# Editing a nanobody against a Clostridioides difficile DUF4116 protein

The starting design is a nanobody of 114 residues, set against a DUF4116 domain-containing protein from Clostridioides difficile.

Target sequence: MKWDEVNFTKEQINNLYLEAVKQNGLALRYVKKQTEEICLESVRNNGLALEYIKEQTPKLCLEAVRQNGLALNYSQYKTEEICLEAVKQNGLALRYVKKQTDEICLEAVKQNPQALEFVY

Starting design: QVQLQESGGGLVQAGGSLRLSCAASGSVFNIKFMGWYRQAPGKQREFVAISIGSLGYEAGSVKGRFTISRDNAKNTVYLQMNSLEPEDTAVYYCNVKLRGVSYWGQGTQVTVSA

Predicted starting complex, target first:
């Protein structure tokens, strides 16, 4: 029997998970009930936690790539906005962009000229 | 295949200006990516500027002094170089990327004397 199920309310358990993901966003992988608030704090701490989000949304993907552009690799939503924010954070995220528009390519190269290697 | 012809290099005094040109010919249709790199003696080749479609970007080291532009009808990219400094002395190479393949020019020497 988990100590938190015996001695804590659901609100208290949620607050413990919030503090855990604020300290380490990857702790999300151990969170059973992933509320939007917990997911959001998780990716704000570490964008790569996006990999562990069970139900991704465009908002969560956007926040994840703003923290770490390489989180685009795990994003279920690769809209132009999300791809742009990813390459602005890390131009090498261009390797994970499927539809390369001129603007996305330019922003990637502005961030990191080595991103030109991934232009297609 | 794509052939690149650079021109416009030369010797200039510090503070002067040069305009480089690079004309692409051969199997060239709707070239999207055209740019400039340079290599100074004893250094690695470095990025200078790129034109992507109608957009352009110049490296931070030359921003405000160099401007890239292009003439799509002639498949030609230009690099306007103002306020030249001795540190800009290098061989300048034109680069075109078409369908995932990079093509390089032979290079044109730019020498900036004090």

Residues are numbered sequentially along each chain, not by an antibody scheme. All structures and binding outcomes here are computational estimates, and none has been measured.

The binder sits on helices and a loop at the target's C-terminal end. In CDR1, K32 forms a salt bridge with target D102, and F33 rests on target C105 and V119. Framework residue F47 covers target V109 and P113. In CDR2, I50 meets target L116, while I52, L55 and Y57 line the target helix running from D102 to K110. In CDR3, K97 hydrogen-bonds to the backbone of target L116, E117 and V119.

Each mutant is made from the best design so far and compared with it.

## G53L

Problem: With G53L, would the binder hold the target more firmly?

Solution: No, far less firmly, by prediction. The binder's G53, in CDR2, only grazes target D102, and with leucine there the complex cannot be modelled reliably. A bulky, greasy side chain probably fits poorly so close to that carboxylate. Glycine stays.

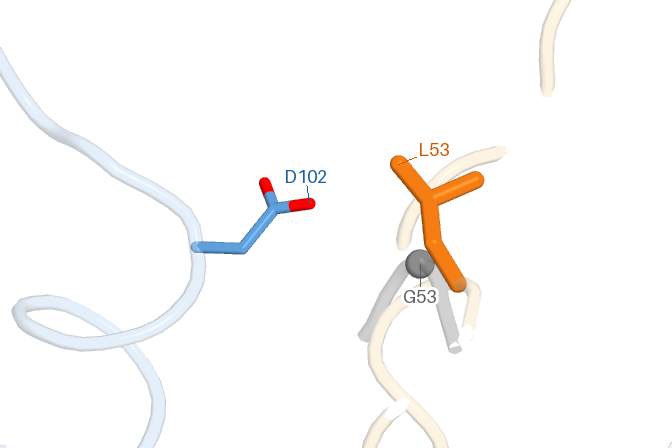
G53L near target D102, with the old side chain in gray, the new one in orange and target residues in blue. Here and below, any dashes link polar atoms that lie close in one sampled model; only those that persist from model to model count as bonds in the text.

## I50D and Y57Q

Problem: Is binding better after I50D and Y57Q, or not?

Solution: Not. It is predicted to be much worse. The binder's I50 lies against target L116, and its Y57 against target L106 and K110. The mutant has no dependable placement. Putting a charge and a polar amide against largely nonpolar surfaces may be costly, though either edit could be responsible. Both are discarded.

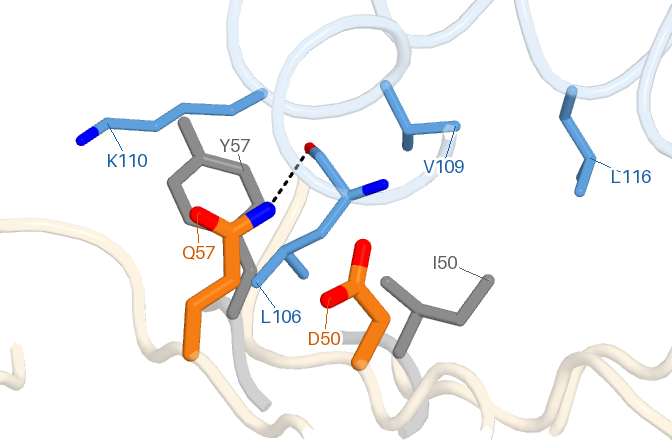
I50D and Y57Q, with target L106, V109, K110 and L116.

## L55F

Problem: Is this binder improved by L55F?

Solution: It appears so: predicted binding is stronger. In CDR2, phenylalanine touches target D102 and L106 just as leucine does, and its broad ring may cover them more fully. Nearby, the binder's F47 moves from target V109 to L116, its Y57 picks up V109, and its K97 loses the hydrogen bond to target E117. This mutant becomes the best design so far.

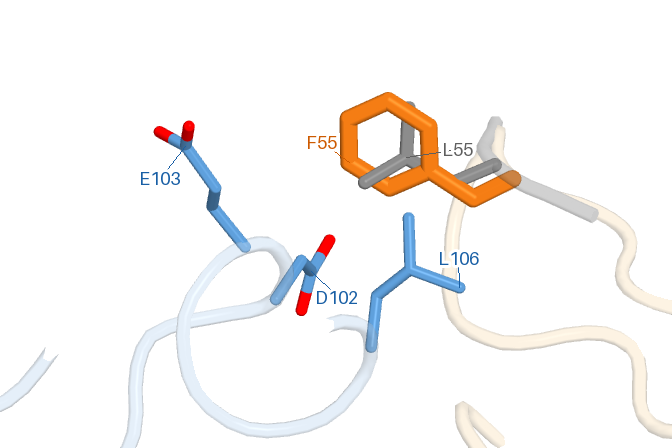
L55F beside target D102, E103 and L106.

## Y57D

Problem: If we introduce Y57D, should we expect the binder to improve?

Solution: No, expect a steep decline. The binder's Y57 now spans target L106, V109 and K110, and with aspartate no convincing complex emerges. An acid beside a lysine can look attractive, but this site seems to need coverage of nonpolar surface, which a short, charged side chain cannot supply. Tyrosine stays.

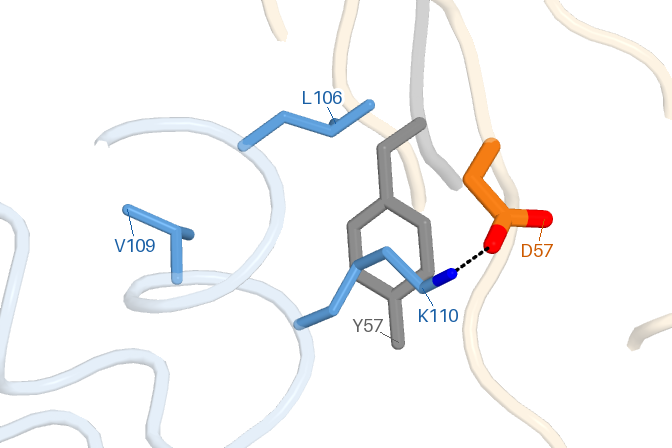
Y57D facing target L106, V109 and K110.

## F55L and R99Y

Problem: Are F55L and R99Y together likely to harm binding?

Solution: Yes, they are likely harmful. The binder's L55 still meets target D102 and L106, but the contacts from its F47 to target L116 and its Y57 to target V109 disappear. Its position 99, in CDR3, has no lasting contact as arginine or tyrosine. Undoing L55F plausibly explains the decline, although R99Y may contribute. Neither edit is kept.

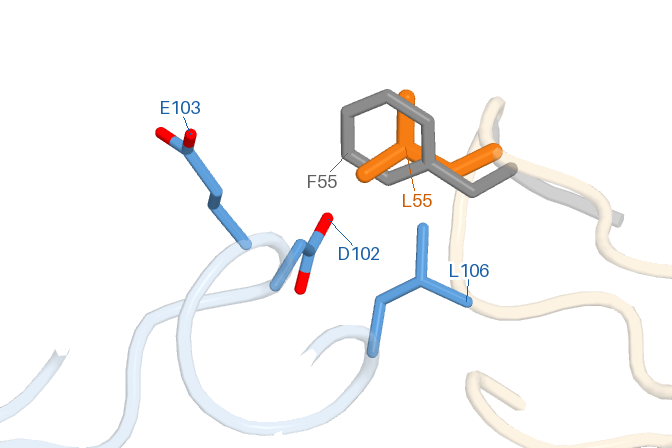
F55L beside target D102, E103 and L106.

## R99Y and S102G

Problem: Is binding lower or higher after R99Y and S102G?

Solution: Lower, as modelled. Neither of these CDR3 positions touches the target consistently, before or after, so their own contacts do not explain the result. Elsewhere, the binder's Y57 leaves target V109, and its Y37 takes up packing on target L116 as its K97 gives that up. A change in loop shape is possible. Both edits are dropped.

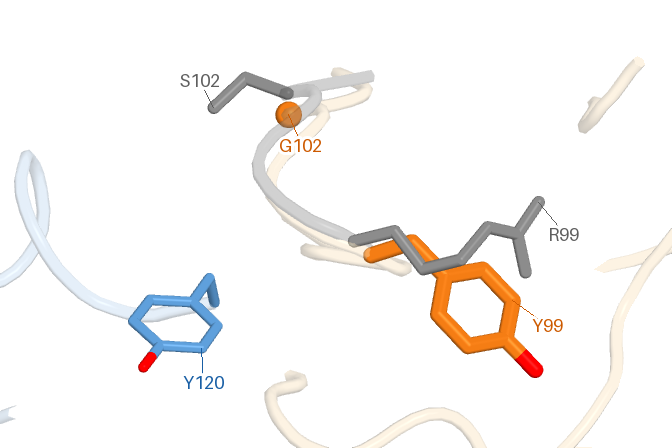
R99Y and S102G, shown with target Y120.

## F33M and K97M

Problem: Would F33M with K97M give the binder a firmer grip?

Solution: No, the predicted grip is far weaker. The binder's F33 rests on target C105 and V119, while its K97 lies along target L116 and V119 and hydrogen-bonds to the L116 backbone. The mutant's position on the target is uncertain. Methionine offers neither a flat ring nor an amino group, and either loss could matter. F33 and K97 remain.

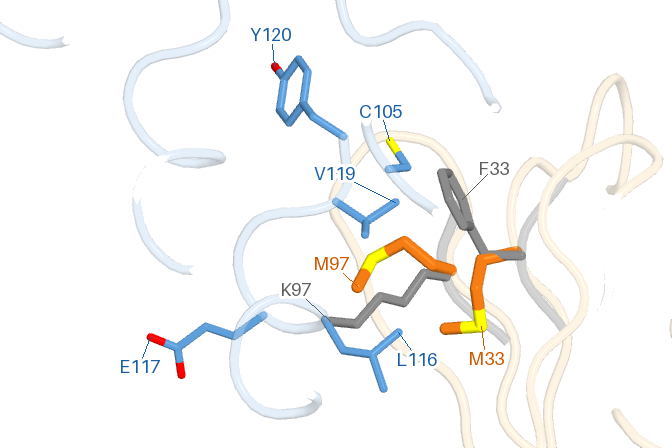
F33M and K97M, with target C105, L116, E117, V119 and Y120.

## Y57Q and G100V

Problem: Is binding better after Y57Q and G100V, or not?

Solution: Not. It is computed to be much worse, with no reliable bound arrangement. Glutamine removes the binder's ring from target L106, V109 and K110. Valine replaces the binder's G100, a CDR3 residue that just brushes target V119 and Y120. Given Y57D, the lost ring is a reasonable suspect, but valine may also strain the loop. Neither edit is retained.

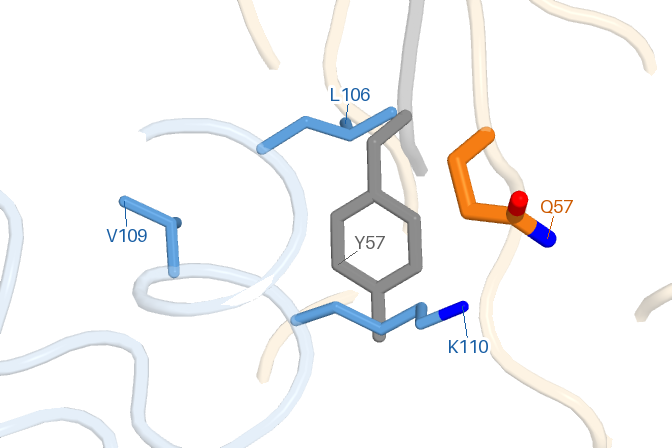
Y57Q facing target L106, V109 and K110.

## I52S and F55L

Problem: Is this binder improved by I52S and F55L?

Solution: It appears not; predicted binding worsens. The binder's I52 nestles against target D102, C105 and L106, whereas serine hardly reaches D102. Its L55 keeps target L106 but loses D102. Shrinking both side chains probably leaves this helix poorly covered, despite new contacts such as binder I50 with target V109. Both edits are set aside.

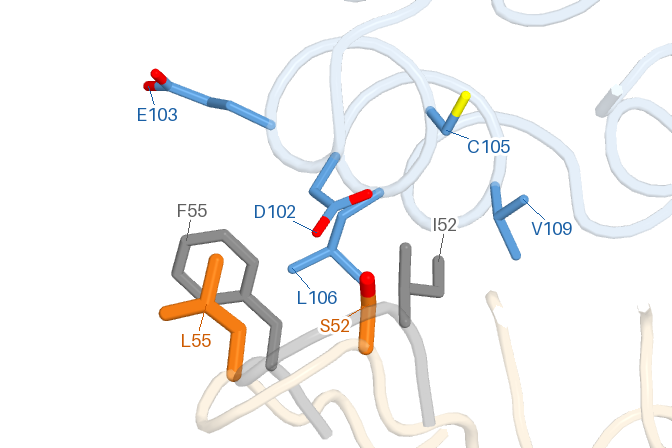
I52S and F55L along target D102, C105, L106 and V109.

## Y57W

Problem: If we introduce Y57W, should we expect the binder to improve?

Solution: No, expect a decline. Tryptophan keeps the tyrosine's contact with target K110 but gives up L106 and V109, and the binder's F47 loses target L116. Being aromatic is apparently not enough, and the larger ring may suit this surface less well. Tyrosine stays.

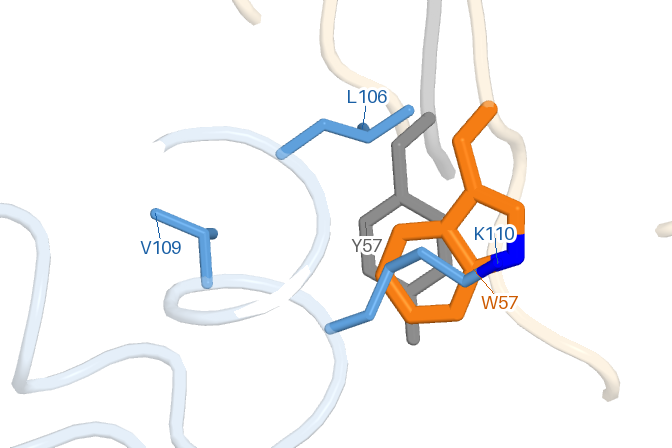
Y57W beside target L106, V109 and K110.

## K97R

Problem: Is K97R likely to be harmful to binding?

Solution: Yes, likely harmful. Arginine extends the lysine's backbone hydrogen bonding from target L116 to E117 and V119, and also packs against E117. However, the binder's F47 and I50 both leave target L116, and its Y57 leaves target V109. The added polar contacts seem to come at the expense of nonpolar packing. Lysine stays.

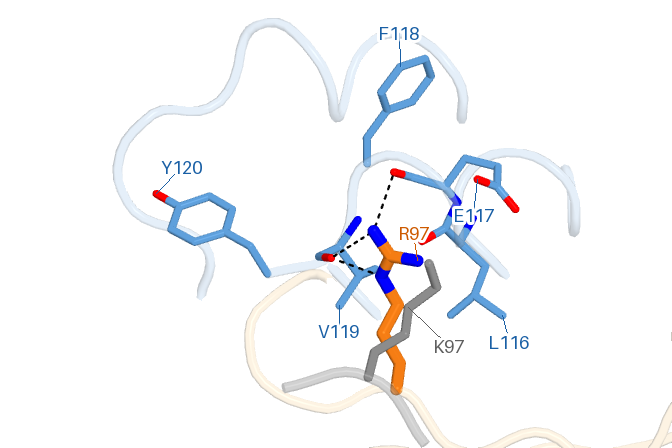
K97R against the target stretch from L116 to Y120.

## Y57M and G100M

Problem: Is binding lower or higher after Y57M and G100M?

Solution: Far lower, by prediction, and the mutant cannot be placed with confidence. One methionine replaces the binder's ring over target L106, V109 and K110, and the other replaces its glycine near target V119 and Y120. A flexible chain may be a poor substitute for tyrosine, though the paired edit leaves that open. Both are discarded.

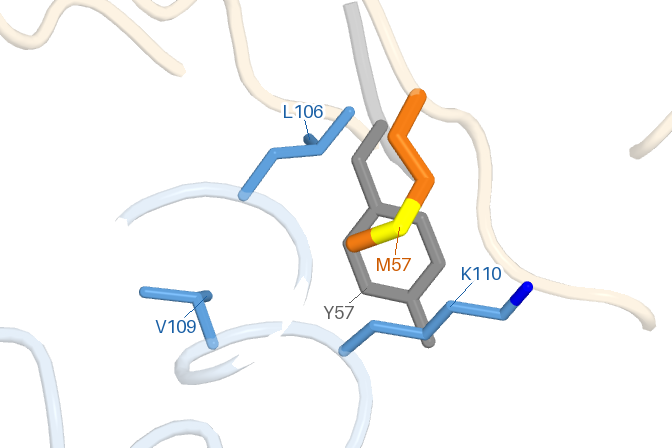
Y57M facing target L106, V109 and K110.

## I50T and G100F

Problem: With I50T and G100F, would the binder hold on more firmly?

Solution: Yes, more firmly, according to the prediction. Threonine is branched like isoleucine and preserves the contact with target L116. Phenylalanine packs against target Y120, which glycine only skims. The binder's F33 also gains target L116 and its I52 gains target V109, while its K32 loses packing on target D102. Neither edit can be credited alone. Both enter the best design so far.

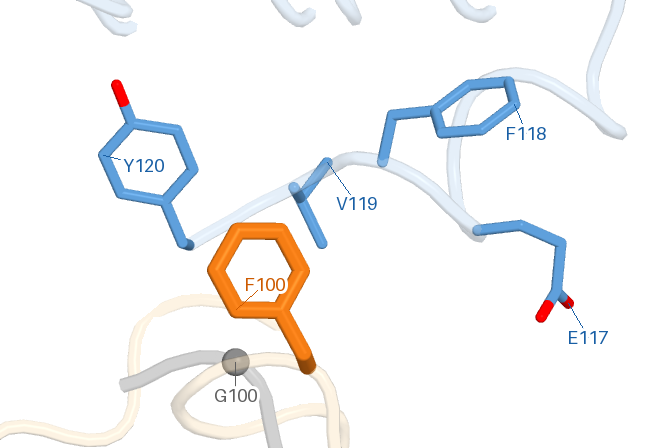
G100F near target E117, F118, V119 and Y120.

## R99E

Problem: Is binding better after R99E, or not?

Solution: Not better; the prediction is essentially unchanged. The binder's R99 makes only glancing contact with target Y120, and glutamate makes none that persists. Reversing the charge probably matters little because the position lies at the fringe of the interface. Arginine stays.

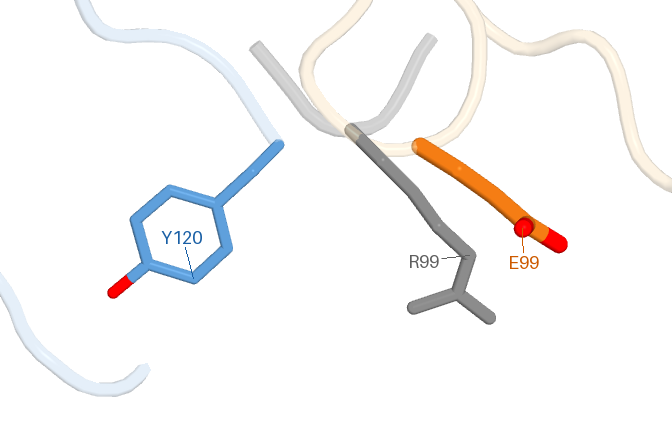
R99E near target Y120.

## F33L and G53Y

Problem: Is this binder improved by F33L and G53Y?

Solution: It appears not; predicted binding worsens sharply, and no trustworthy complex results. Leucine removes the binder's ring from target C105, L116 and V119, while tyrosine adds bulk beside target D102. Crowding at position 53 would echo G53L, so this mutant cannot show whether F33L alone is tolerated. Both edits are dropped.

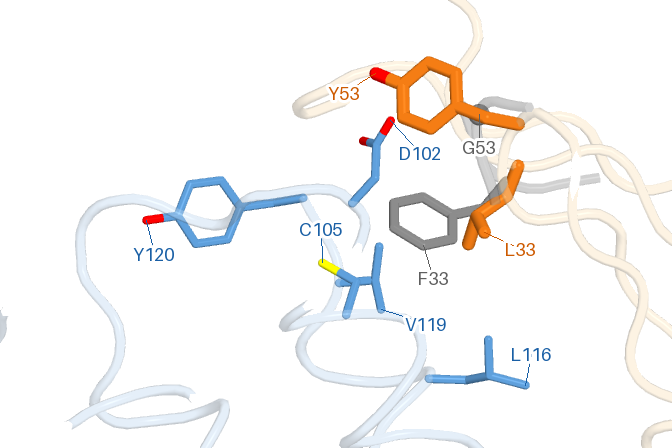
F33L and G53Y, with target D102, C105, L116, V119 and Y120.

## G53S and Y57L

Problem: If we introduce G53S and Y57L, should we expect an improvement?

Solution: No, expect a large decline. Serine adds a hydrogen bond to target D102, and leucine reaches target L106 as well as the V109 and K110 that tyrosine covers. Yet the binder's K32 loses its hydrogen bond to the target Q100 backbone, its I52 leaves target C105, and its F55 leaves target D102. The new contacts may unsettle their neighbours, though they hardly account for so large a drop. Neither edit is kept.

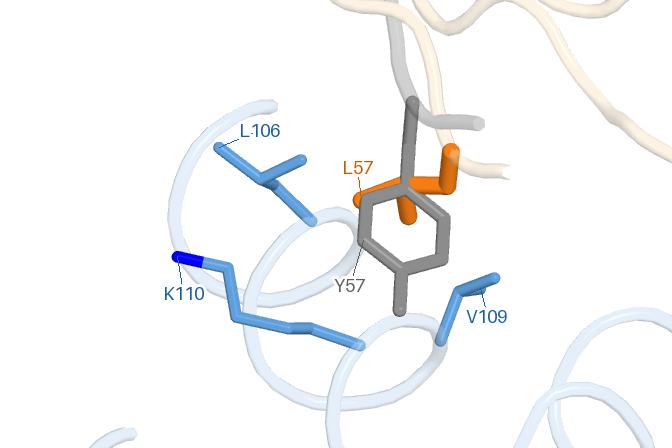
Y57L against target L106, V109 and K110.

## K32R and F100G

Problem: Are K32R and F100G together likely to harm binding?

Solution: No, they are likely beneficial. Like lysine, arginine forms a salt bridge with target D102 and a hydrogen bond to the target Q100 backbone. The binder's position 100 returns to glycine and gives up its packing on target Y120, and its F33 loses target L116. These contacts do not explain the gain. Arginine's broader charged group may fit better, but it is never tested alone. This mutant becomes the best design so far, showing that F100 is dispensable in this setting.

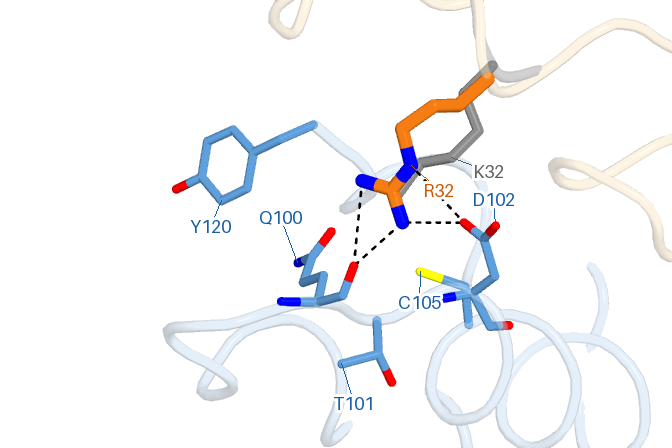
K32R near target Q100, T101, D102 and C105.

## Y57W with R32 and T50 in place

Problem: Is binding lower or higher after Y57W in this design?

Solution: Lower, as computed. Here tryptophan touches the same target residues as tyrosine, V109 and K110, so lost contacts are not the explanation. Together with the earlier Y57W mutant, this suggests a preference for tyrosine's particular shape or its hydroxyl group. Tyrosine stays.

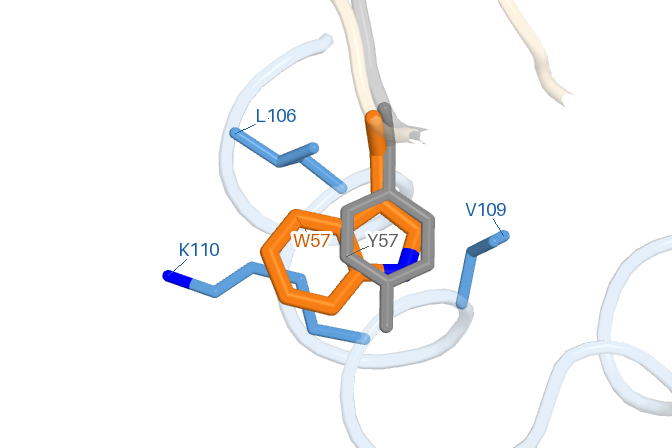
Y57W beside target L106, V109 and K110.

## The final design

The best design overall carries K32R, I50T and L55F. It is predicted to bind far better than the start, and its interface is modelled with confidence.

Final sequence: QVQLQESGGGLVQAGGSLRLSCAASGSVFNIRFMGWYRQAPGKQREFVATSIGSFGYEAGSVKGRFTISRDNAKNTVYLQMNSLEPEDTAVYYCNVKLRGVSYWGQGTQVTVSA

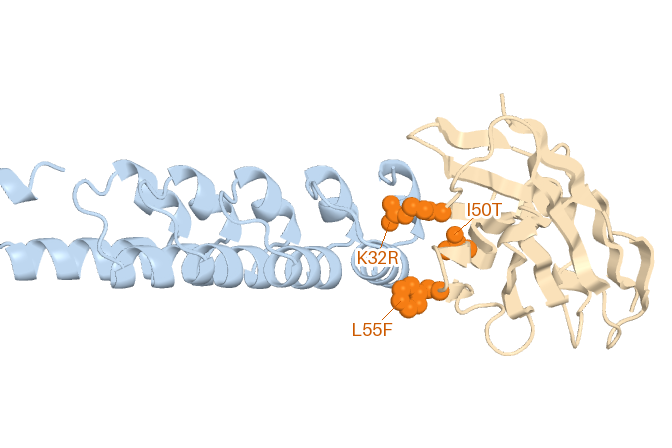
The whole final complex, with the target in pale blue, the binder in pale orange and the side chains that differ from the start as orange spheres.

## What this target wants from a binder

The predictions favor close, largely nonpolar coverage of the target helix from D102 to K110. The binder supplies it with a branched isoleucine at 52, a phenylalanine at 55 and a tyrosine at 57. Phenylalanine is preferred to leucine at 55, and every mutant that replaces Y57 fares worse.

The neighbouring target patch of C105, P113, L116 and V119 is covered by the binder's F33, F47, T50 and K97. The predictions support keeping lysine over arginine at 97, and an uncharged, branched residue at 50. The rings at 33 and 47 are sensible to retain, although F33 is only edited in pairs and F47 never. At the polar edge, a positive side chain at binder position 32, arginine in the best design, pairs with target D102 and the Q100 backbone.

The modelled results argue against bulk at binder position 53, where glycine does best, and against an acid or a larger ring at 57. They show little to gain from reversing the charge at 99, and they caution against adding hydrogen bonds at the cost of the surrounding packing.